# Mutating a minibinder against a TfoX/Sxy family protein

The target is a TfoX/Sxy family protein from Chloroflexota.

Target sequence: MAWEKPSQELIDALEAVTPPPPVERRKMFGMPACFVNGYMFAGVFGHTIMLRLPEAEREKLLRNGGEPFAPMGRTMREYVCPPPSLVADRAKLRPWIKKAQAYAESLPPKQPKPRKGVAASRKPPRP

Starting binder sequence: MVKDFLVLLLGLSPADRRVYLRFMRRVDRRLRRRLGRPPTFDEFFNAVMYAPREIERMAREAAQ

A model of the two together, with the target as the first chain:
């Protein structure tokens, strides 16, 4: 199906599972998204939600009815879309949002900040 | 590259469409200068989607 404006129900579903500060809520193109330390880790896109997750967690979702995130037909491998059944069940969606938040917090800071517990010694993030 | 994102403007008011289009053109120009080449889709997507404070600021300025 072609991209279309997300429903209010989907927008509300993401907002209901959005974690408290330091997570920031922003809109891009009228679609809400969650950020921490300048990294987007979850957001509404079209008919569904996309999550930024480590490879092992993306593979779990893909094996269980999730789909690759492919905005405008272009797959972005760092992200995955949970299956509709997960998107529809806030209690089951929350742990995945938390995993995405934790992953974003493990990435190198995009700007200098006095942060504790974010100093990941991992490979540089891709541009 | 900007053309790949135009469908996303359909969900925005006419005023916001103009702001977002200007923003995306600005991002594309900055990336090309910094990289010395056109950005990839991933590079452009990340640059556009990770700058919500910039687009919010530009929208406020346009409303004046």
């Amino acid at each position: 199906m072609a991209w279309e404006k997300p429903s209010q129900e989907l927008i509300d579903a993401l907002e209901a599972v959005t974690p408290p500060p330091p997570v920031e809520r922003r809109k891009m193109f009228g679609m809400p998204a969650c950020f921490v330390n300048g990294y987007m880790f979850a957001g509404v896109f079209g008919h569904t939600i996309m999550l930024r997750l480590p490879e092992a967690e993306r593979e779990k979702l893909l094996r269980n009815g999730g789909e690759p995130f492919a905005p405008m037909g272009r797959t972005m491998r760092e992200y995955v879309c949970p299956p509709p059944s997960l998107v529809a069940d806030r209690a089951k969606l929350r742990p995945w949002i938390k995993k995405a938040q934790a992953y974003a917090e493990s990435l190198p800071p995009k700007q200098p900040k006095p942060r504790k517990g974010v100093a990941a010694s991992r490979k540089p993030p891709r541009p | 590259m900007v053309k790949d994102f135009l469908v996303l403007l359909l969900g925005l008011s006419p005023a916001d469409r103009r702001v977002y289009l200007r923003f995306m053109r600005r991002v594309d120009r900055r990336l090309r200068r910094r990289l010395g080449r056109p950005p990839t889709f991933d590079e452009f997507f990340n640059a556009v989607m990770y700058a919500p404070r910039e687009i919010e600021r530009m929208a406020r300025e346009a409303a004046q």

All structures and binding effects here are computed, not measured, and reflect how a prediction model judges the interface.

## A51S

The binder's Ala51, in a loop, grazes the target's Met28. Can A51S be regarded as beneficial for engaging the target?

Result: No, it is predicted to be detrimental. Ser51 makes no lasting target contact, though losing so faint a touch hardly explains the drop.

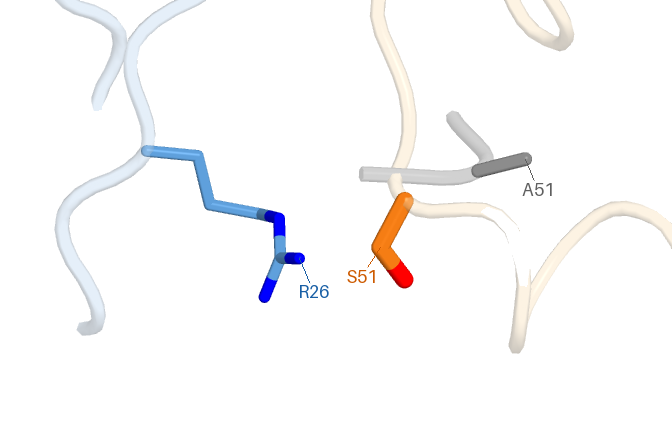
A51S near the target's Arg26, with the old side chain gray, the new one orange and target residues blue. In every panel, a dashed line is a polar contact in that particular model; the text follows the consensus of the predictions, so the two can differ.

## D42P

Asp42, in binder helix 3, rests against the target's Met76. Does the D42P mutant retain, exceed or fall short of the parent's binding?

Result: It is predicted to fall far short, and cannot be reliably placed on the target. Proline lacks a backbone amide hydrogen and may distort this part of the helix.

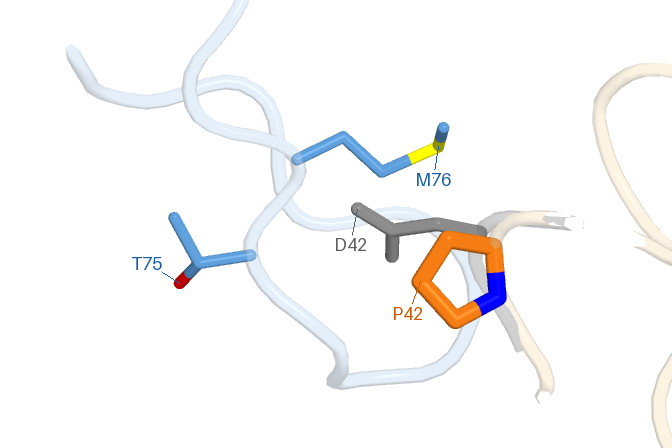
D42P overlaid on the parent's pose, beside the target's Thr75 and Met76.

## E43D

Glu43, also in binder helix 3, has no persistent target contact. Does E43D weaken or strengthen binding?

Result: It greatly weakens predicted binding, leaving the docking uncertain. The contacts offer no explanation, but aspartate is a poorer helix former and might unsettle the binder's fold.

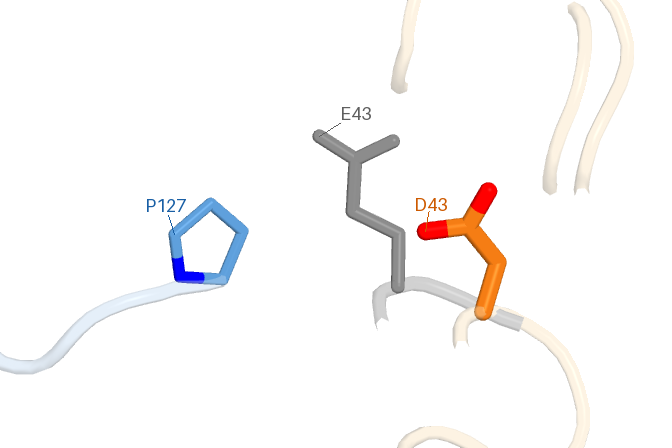
E43D overlaid on the parent's pose, with the target's Pro127.

## F41Q

Phe41 of binder helix 3 nestles among the target's Pro71, Met72, Arg74 and Met76. What is the binding outcome of F41Q?

Result: A large predicted reduction, with no trustworthy placement of the binder. A polar amide probably cannot replace an aromatic ring against this mostly greasy loop.

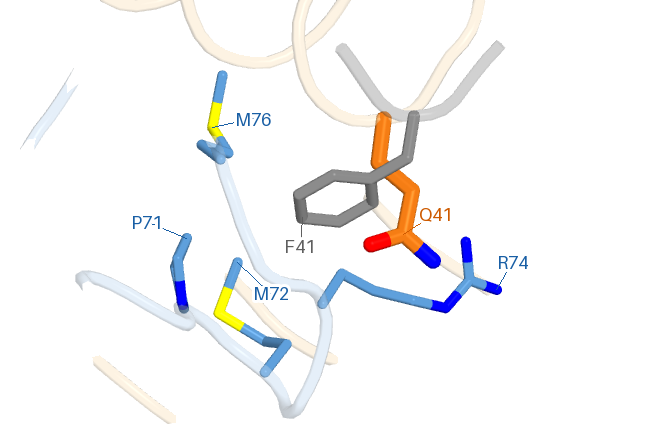
F41Q overlaid on the parent's pose, among the target's Pro71, Met72, Arg74 and Met76.

## P52R

Pro52, in binder helix 4, lies against the target's Arg26, Met28 and Phe35. Is P52R favourable or unfavourable for binding?

Result: Strongly unfavourable in the prediction, which finds no convincing binding mode. Arginine likely crowds a site suited to a compact ring and brings positive charge close to Arg26.

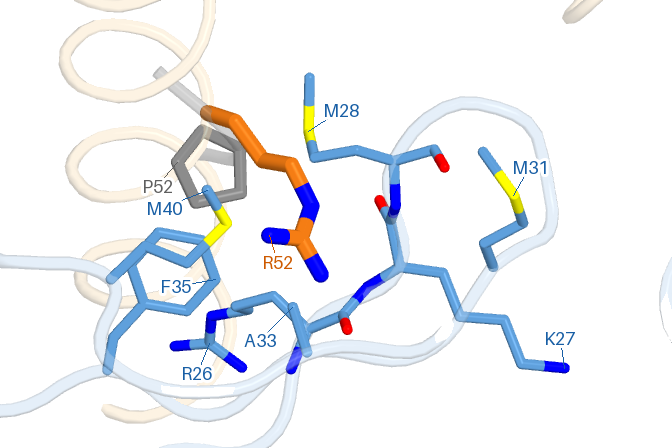
P52R overlaid on the parent's pose, with target residues including Arg26, Met28 and Phe35.

## A59L

Ala59, further along binder helix 4, makes no sustained contact with the target. Can A59L be considered beneficial?

Result: Yes, the predicted benefit is large, and this mutant becomes the parent. Leu59 does not engage the target either, so it may act by improving the binder's internal packing. Elsewhere, binder Val7 and Leu10 pick up the target's Pro71 and Trp3 respectively, and Asp42 hydrogen-bonds to the backbone of target Arg77. Binder Asp4 loses its salt bridge to Arg74, and Val7 and Leu8 leave Trp3.

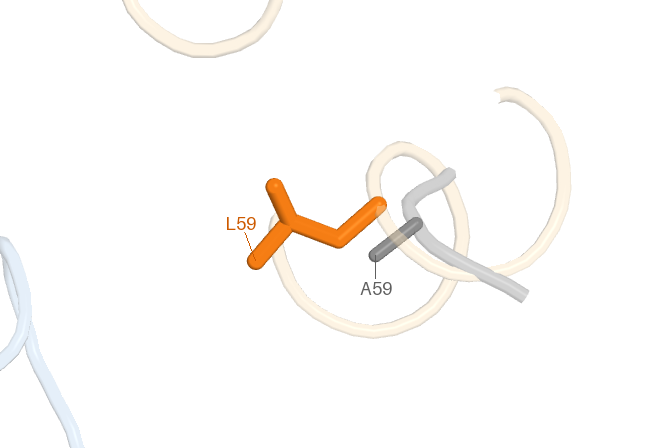
A59L, with no target residue close enough to be drawn.

## M49L

Met49, in binder helix 3, touches the target's Met28, Phe29 and Met40. Does the M49L mutant match, surpass or trail the parent?

Result: It trails in predicted binding. Leu49 keeps only Met40, suggesting that a shorter, branched side chain cannot span the patch as flexible methionine does.

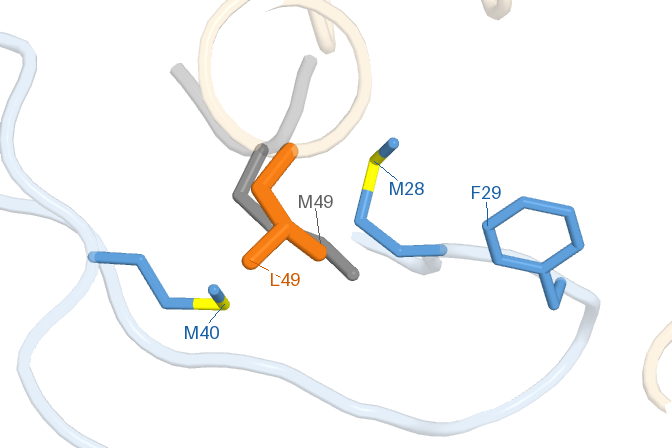
M49L beside the target's Met28, Phe29 and Met40.

## L12F

Leu12, in a binder loop, leans on the target's Phe29. Does L12F strengthen or weaken binding?

Result: Neither; predicted binding holds steady, and the parent keeps leucine. Phe12 meets the same Phe29 while helix 1 contacts rearrange, so either hydrophobic side chain seems adequate.

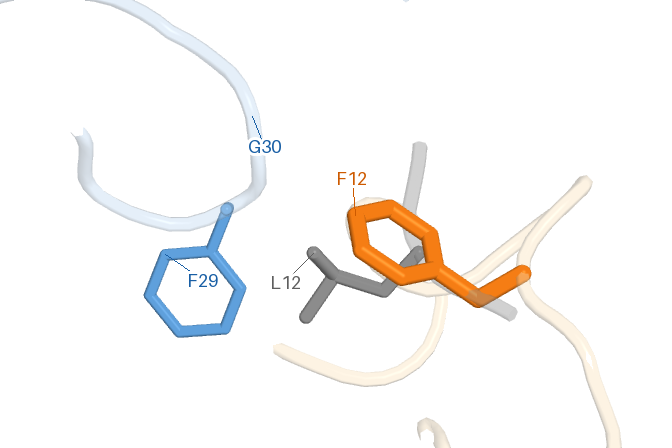
L12F next to the target's Phe29 and Gly30.

## L8V

Leu8 of binder helix 1 sits against the target's Phe29, Phe45 and Met72. What does L8V do to binding?

Result: It brings a predicted reduction. Val8 keeps those partners and adds the target's Trp3, while neighbouring Val7 loses Pro71 and Met72. Smaller and less suited to helices, valine may seat helix 1 less snugly.

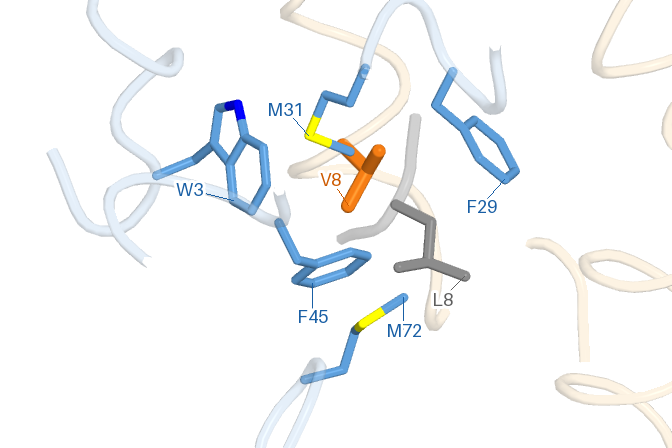
L8V among target residues including Trp3, Phe29, Phe45 and Met72.

## R53Y

Arg53, in binder helix 4, lies against the target's Arg26 despite their like charges. Is R53Y favourable or unfavourable?

Result: Neither; it looks neutral in the prediction and is not kept. Tyr53 still contacts Arg26 and hydrogen-bonds to both it and the target's Glu24. It removes the repulsion, but also any charge attraction to Glu24, and these effects may cancel.

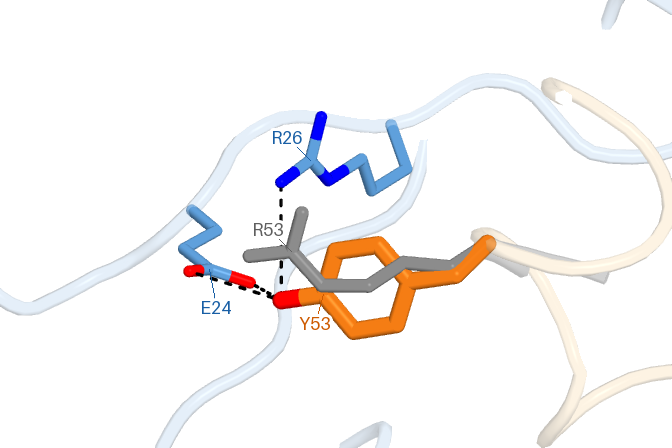
R53Y facing the target's Glu24 and Arg26.

## I55D

Ile55, in binder helix 4, covers the target's Met28. Can I55D be regarded as beneficial for engagement?

Result: No, it is predicted to be highly detrimental. Asp55 holds no target contact and the binder shifts position, probably because a carboxylate is costly to bury against methionine.

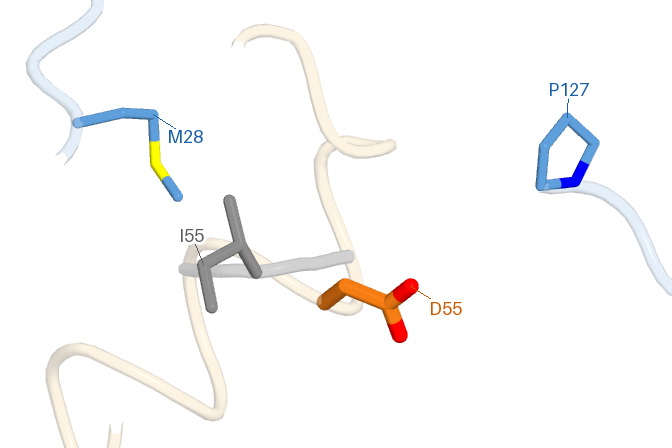
I55D with the target's Met28 and Pro127.

## R34E

Arg34, in binder helix 2, has no regular partner on the target. Does the R34E mutant retain, exceed or fall short of the parent's binding?

Result: It is expected to retain it, and the parent is unchanged. Glu34 also lacks a partner, so the charge reversal seems to fall outside the interface.

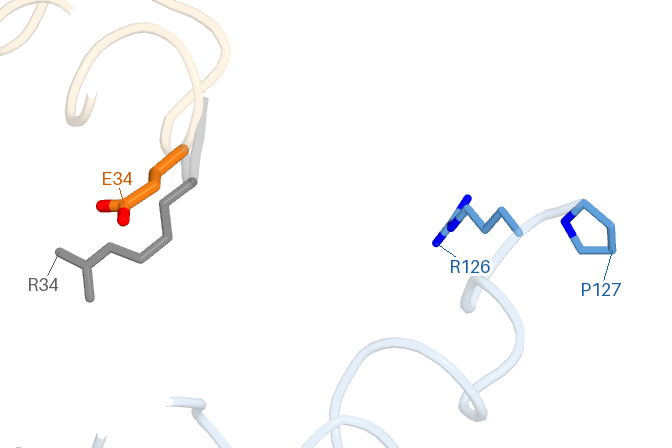
R34E with the target's Arg126 and Pro127.

## F5A

Phe5 of binder helix 1 presses on the target's Met72. Does F5A weaken or strengthen binding?

Result: It sharply weakens predicted binding. Ala5 only brushes Met72, and in helix 3, Asp42 loses the target's Arg77 and Phe45 loses the target's Met40. The ring may therefore brace the binder as well as cover Met72.

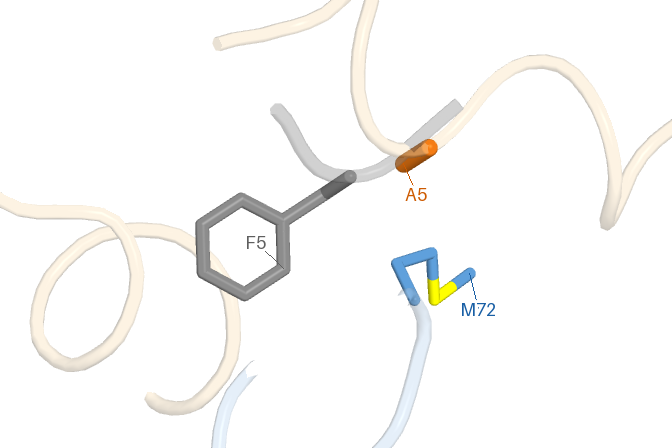
F5A beside the target's Met72.

## A51S with Leu59 present

In the current parent, the loop residue Ala51 has no stable target contact. What is the binding outcome of A51S here?

Result: A predicted improvement, and this mutant becomes the parent. Ser51 skims the target's Met28, and binder Phe23 now contacts it too. The same mutation was unfavourable before A59L, so its effect appears to depend on the background. These small contact changes do not establish why.

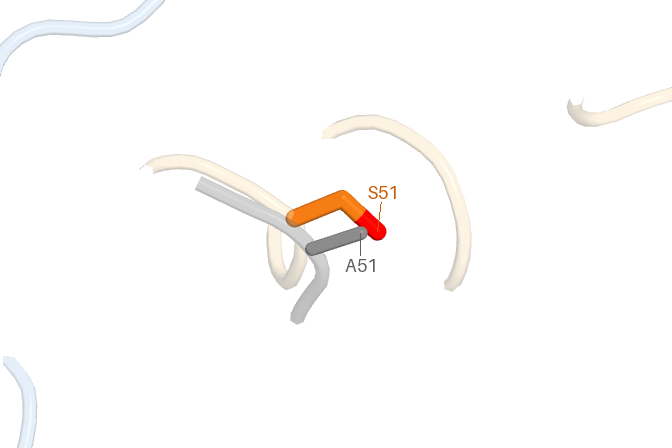
A51S in the Leu59 background, with no target residue near enough to be drawn.

## R53H

In this parent, binder Arg53 forms a salt bridge with the target's Glu24 while sitting near the like-charged Arg26. Is R53H favourable or unfavourable?

Result: Unfavourable, by prediction. His53 makes only glancing contact with either residue. Since uncharged tyrosine was tolerated in the previous parent, histidine's shorter reach is a likelier cause than loss of charge alone.

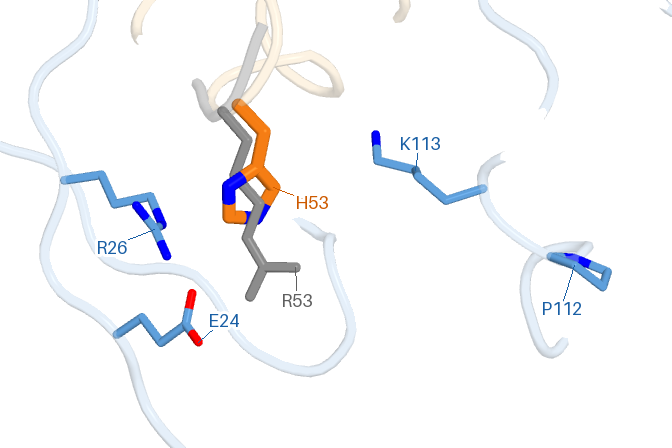
R53H with the target's Glu24, Arg26, Pro112 and Lys113.

## Y50D

Tyr50, in binder helix 3, lies against the target's Tyr39, Met40 and Lys110, and hydrogen-bonds to Arg52, Tyr79 and the Met40 backbone. Can Y50D be considered beneficial?

Result: Yes, it is predicted to be beneficial, and it is kept. Asp50 gives up the Tyr79 bond and the packing against Met40, but keeps the backbone bond and still touches Tyr39 and Lys110. New salt bridges to the target's Arg52 and Lys110 probably outweigh the loss of the ring.

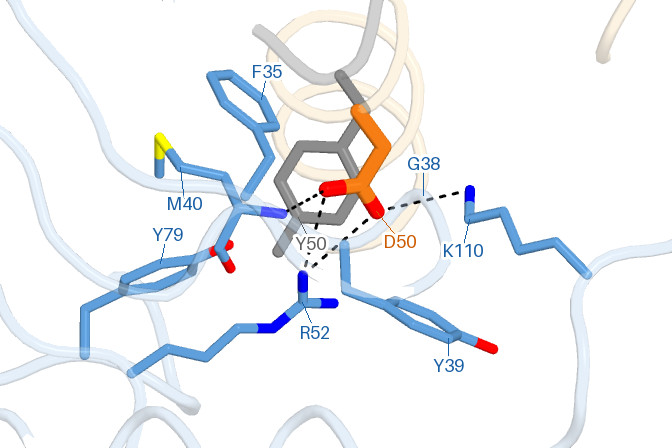
Y50D among target residues including Tyr39, Met40, Arg52, Tyr79 and Lys110.

## The final design

The best design combines A59L, A51S and Y50D. Its interface is modelled with confidence, and its predicted binding is far better than that of the starting binder.

Final sequence: MVKDFLVLLLGLSPADRRVYLRFMRRVDRRLRRRLGRPPTFDEFFNAVMDSPREIERMLREAAQ

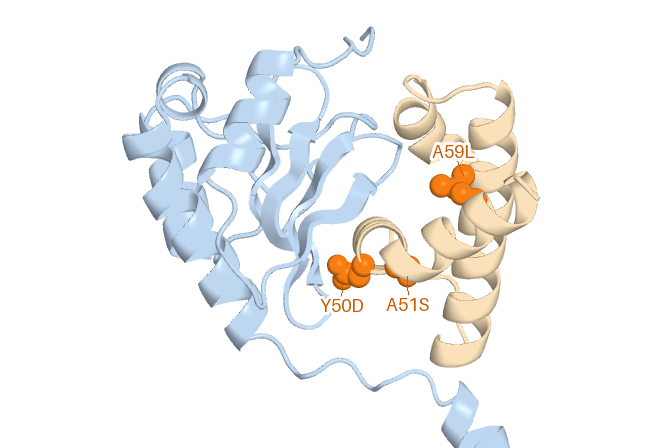
The final complex, with the target pale blue, the binder pale orange and the side chains that differ from the start as orange spheres.

## What does this target want from a binder?

The predictions favour broad hydrophobic coverage. Binder Phe5 and Phe41 supply large rings against the target's loop around Met72, while Leu8 and flexible Met49 reach the target's Phe29. Ile55 gives nonpolar cover to the target's Met28, and compact Pro52 fits against Arg26 and Phe35. Binder Phe45 and Tyr20 also contribute contacts, but were not mutated.

At the polar sites, the predictions favour aspartate at binder position 50, facing the target's Arg52 and Lys110, and a long hydrogen-bonding side chain at 53, facing Glu24 and Arg26. Leucine at 59 is favoured despite making no direct contact, and serine at 51 only once that leucine is present. Binder positions 12 and 34 tolerate the alternatives tried.

The predictions argue against trimming the side chains at binder positions 5, 8, 49 and 53, and against polar or charged replacements at 41, 52 and 55. They also disfavour proline at 42 and aspartate at 43, which suggests that keeping helix 3 intact matters even where a side chain makes no target contact.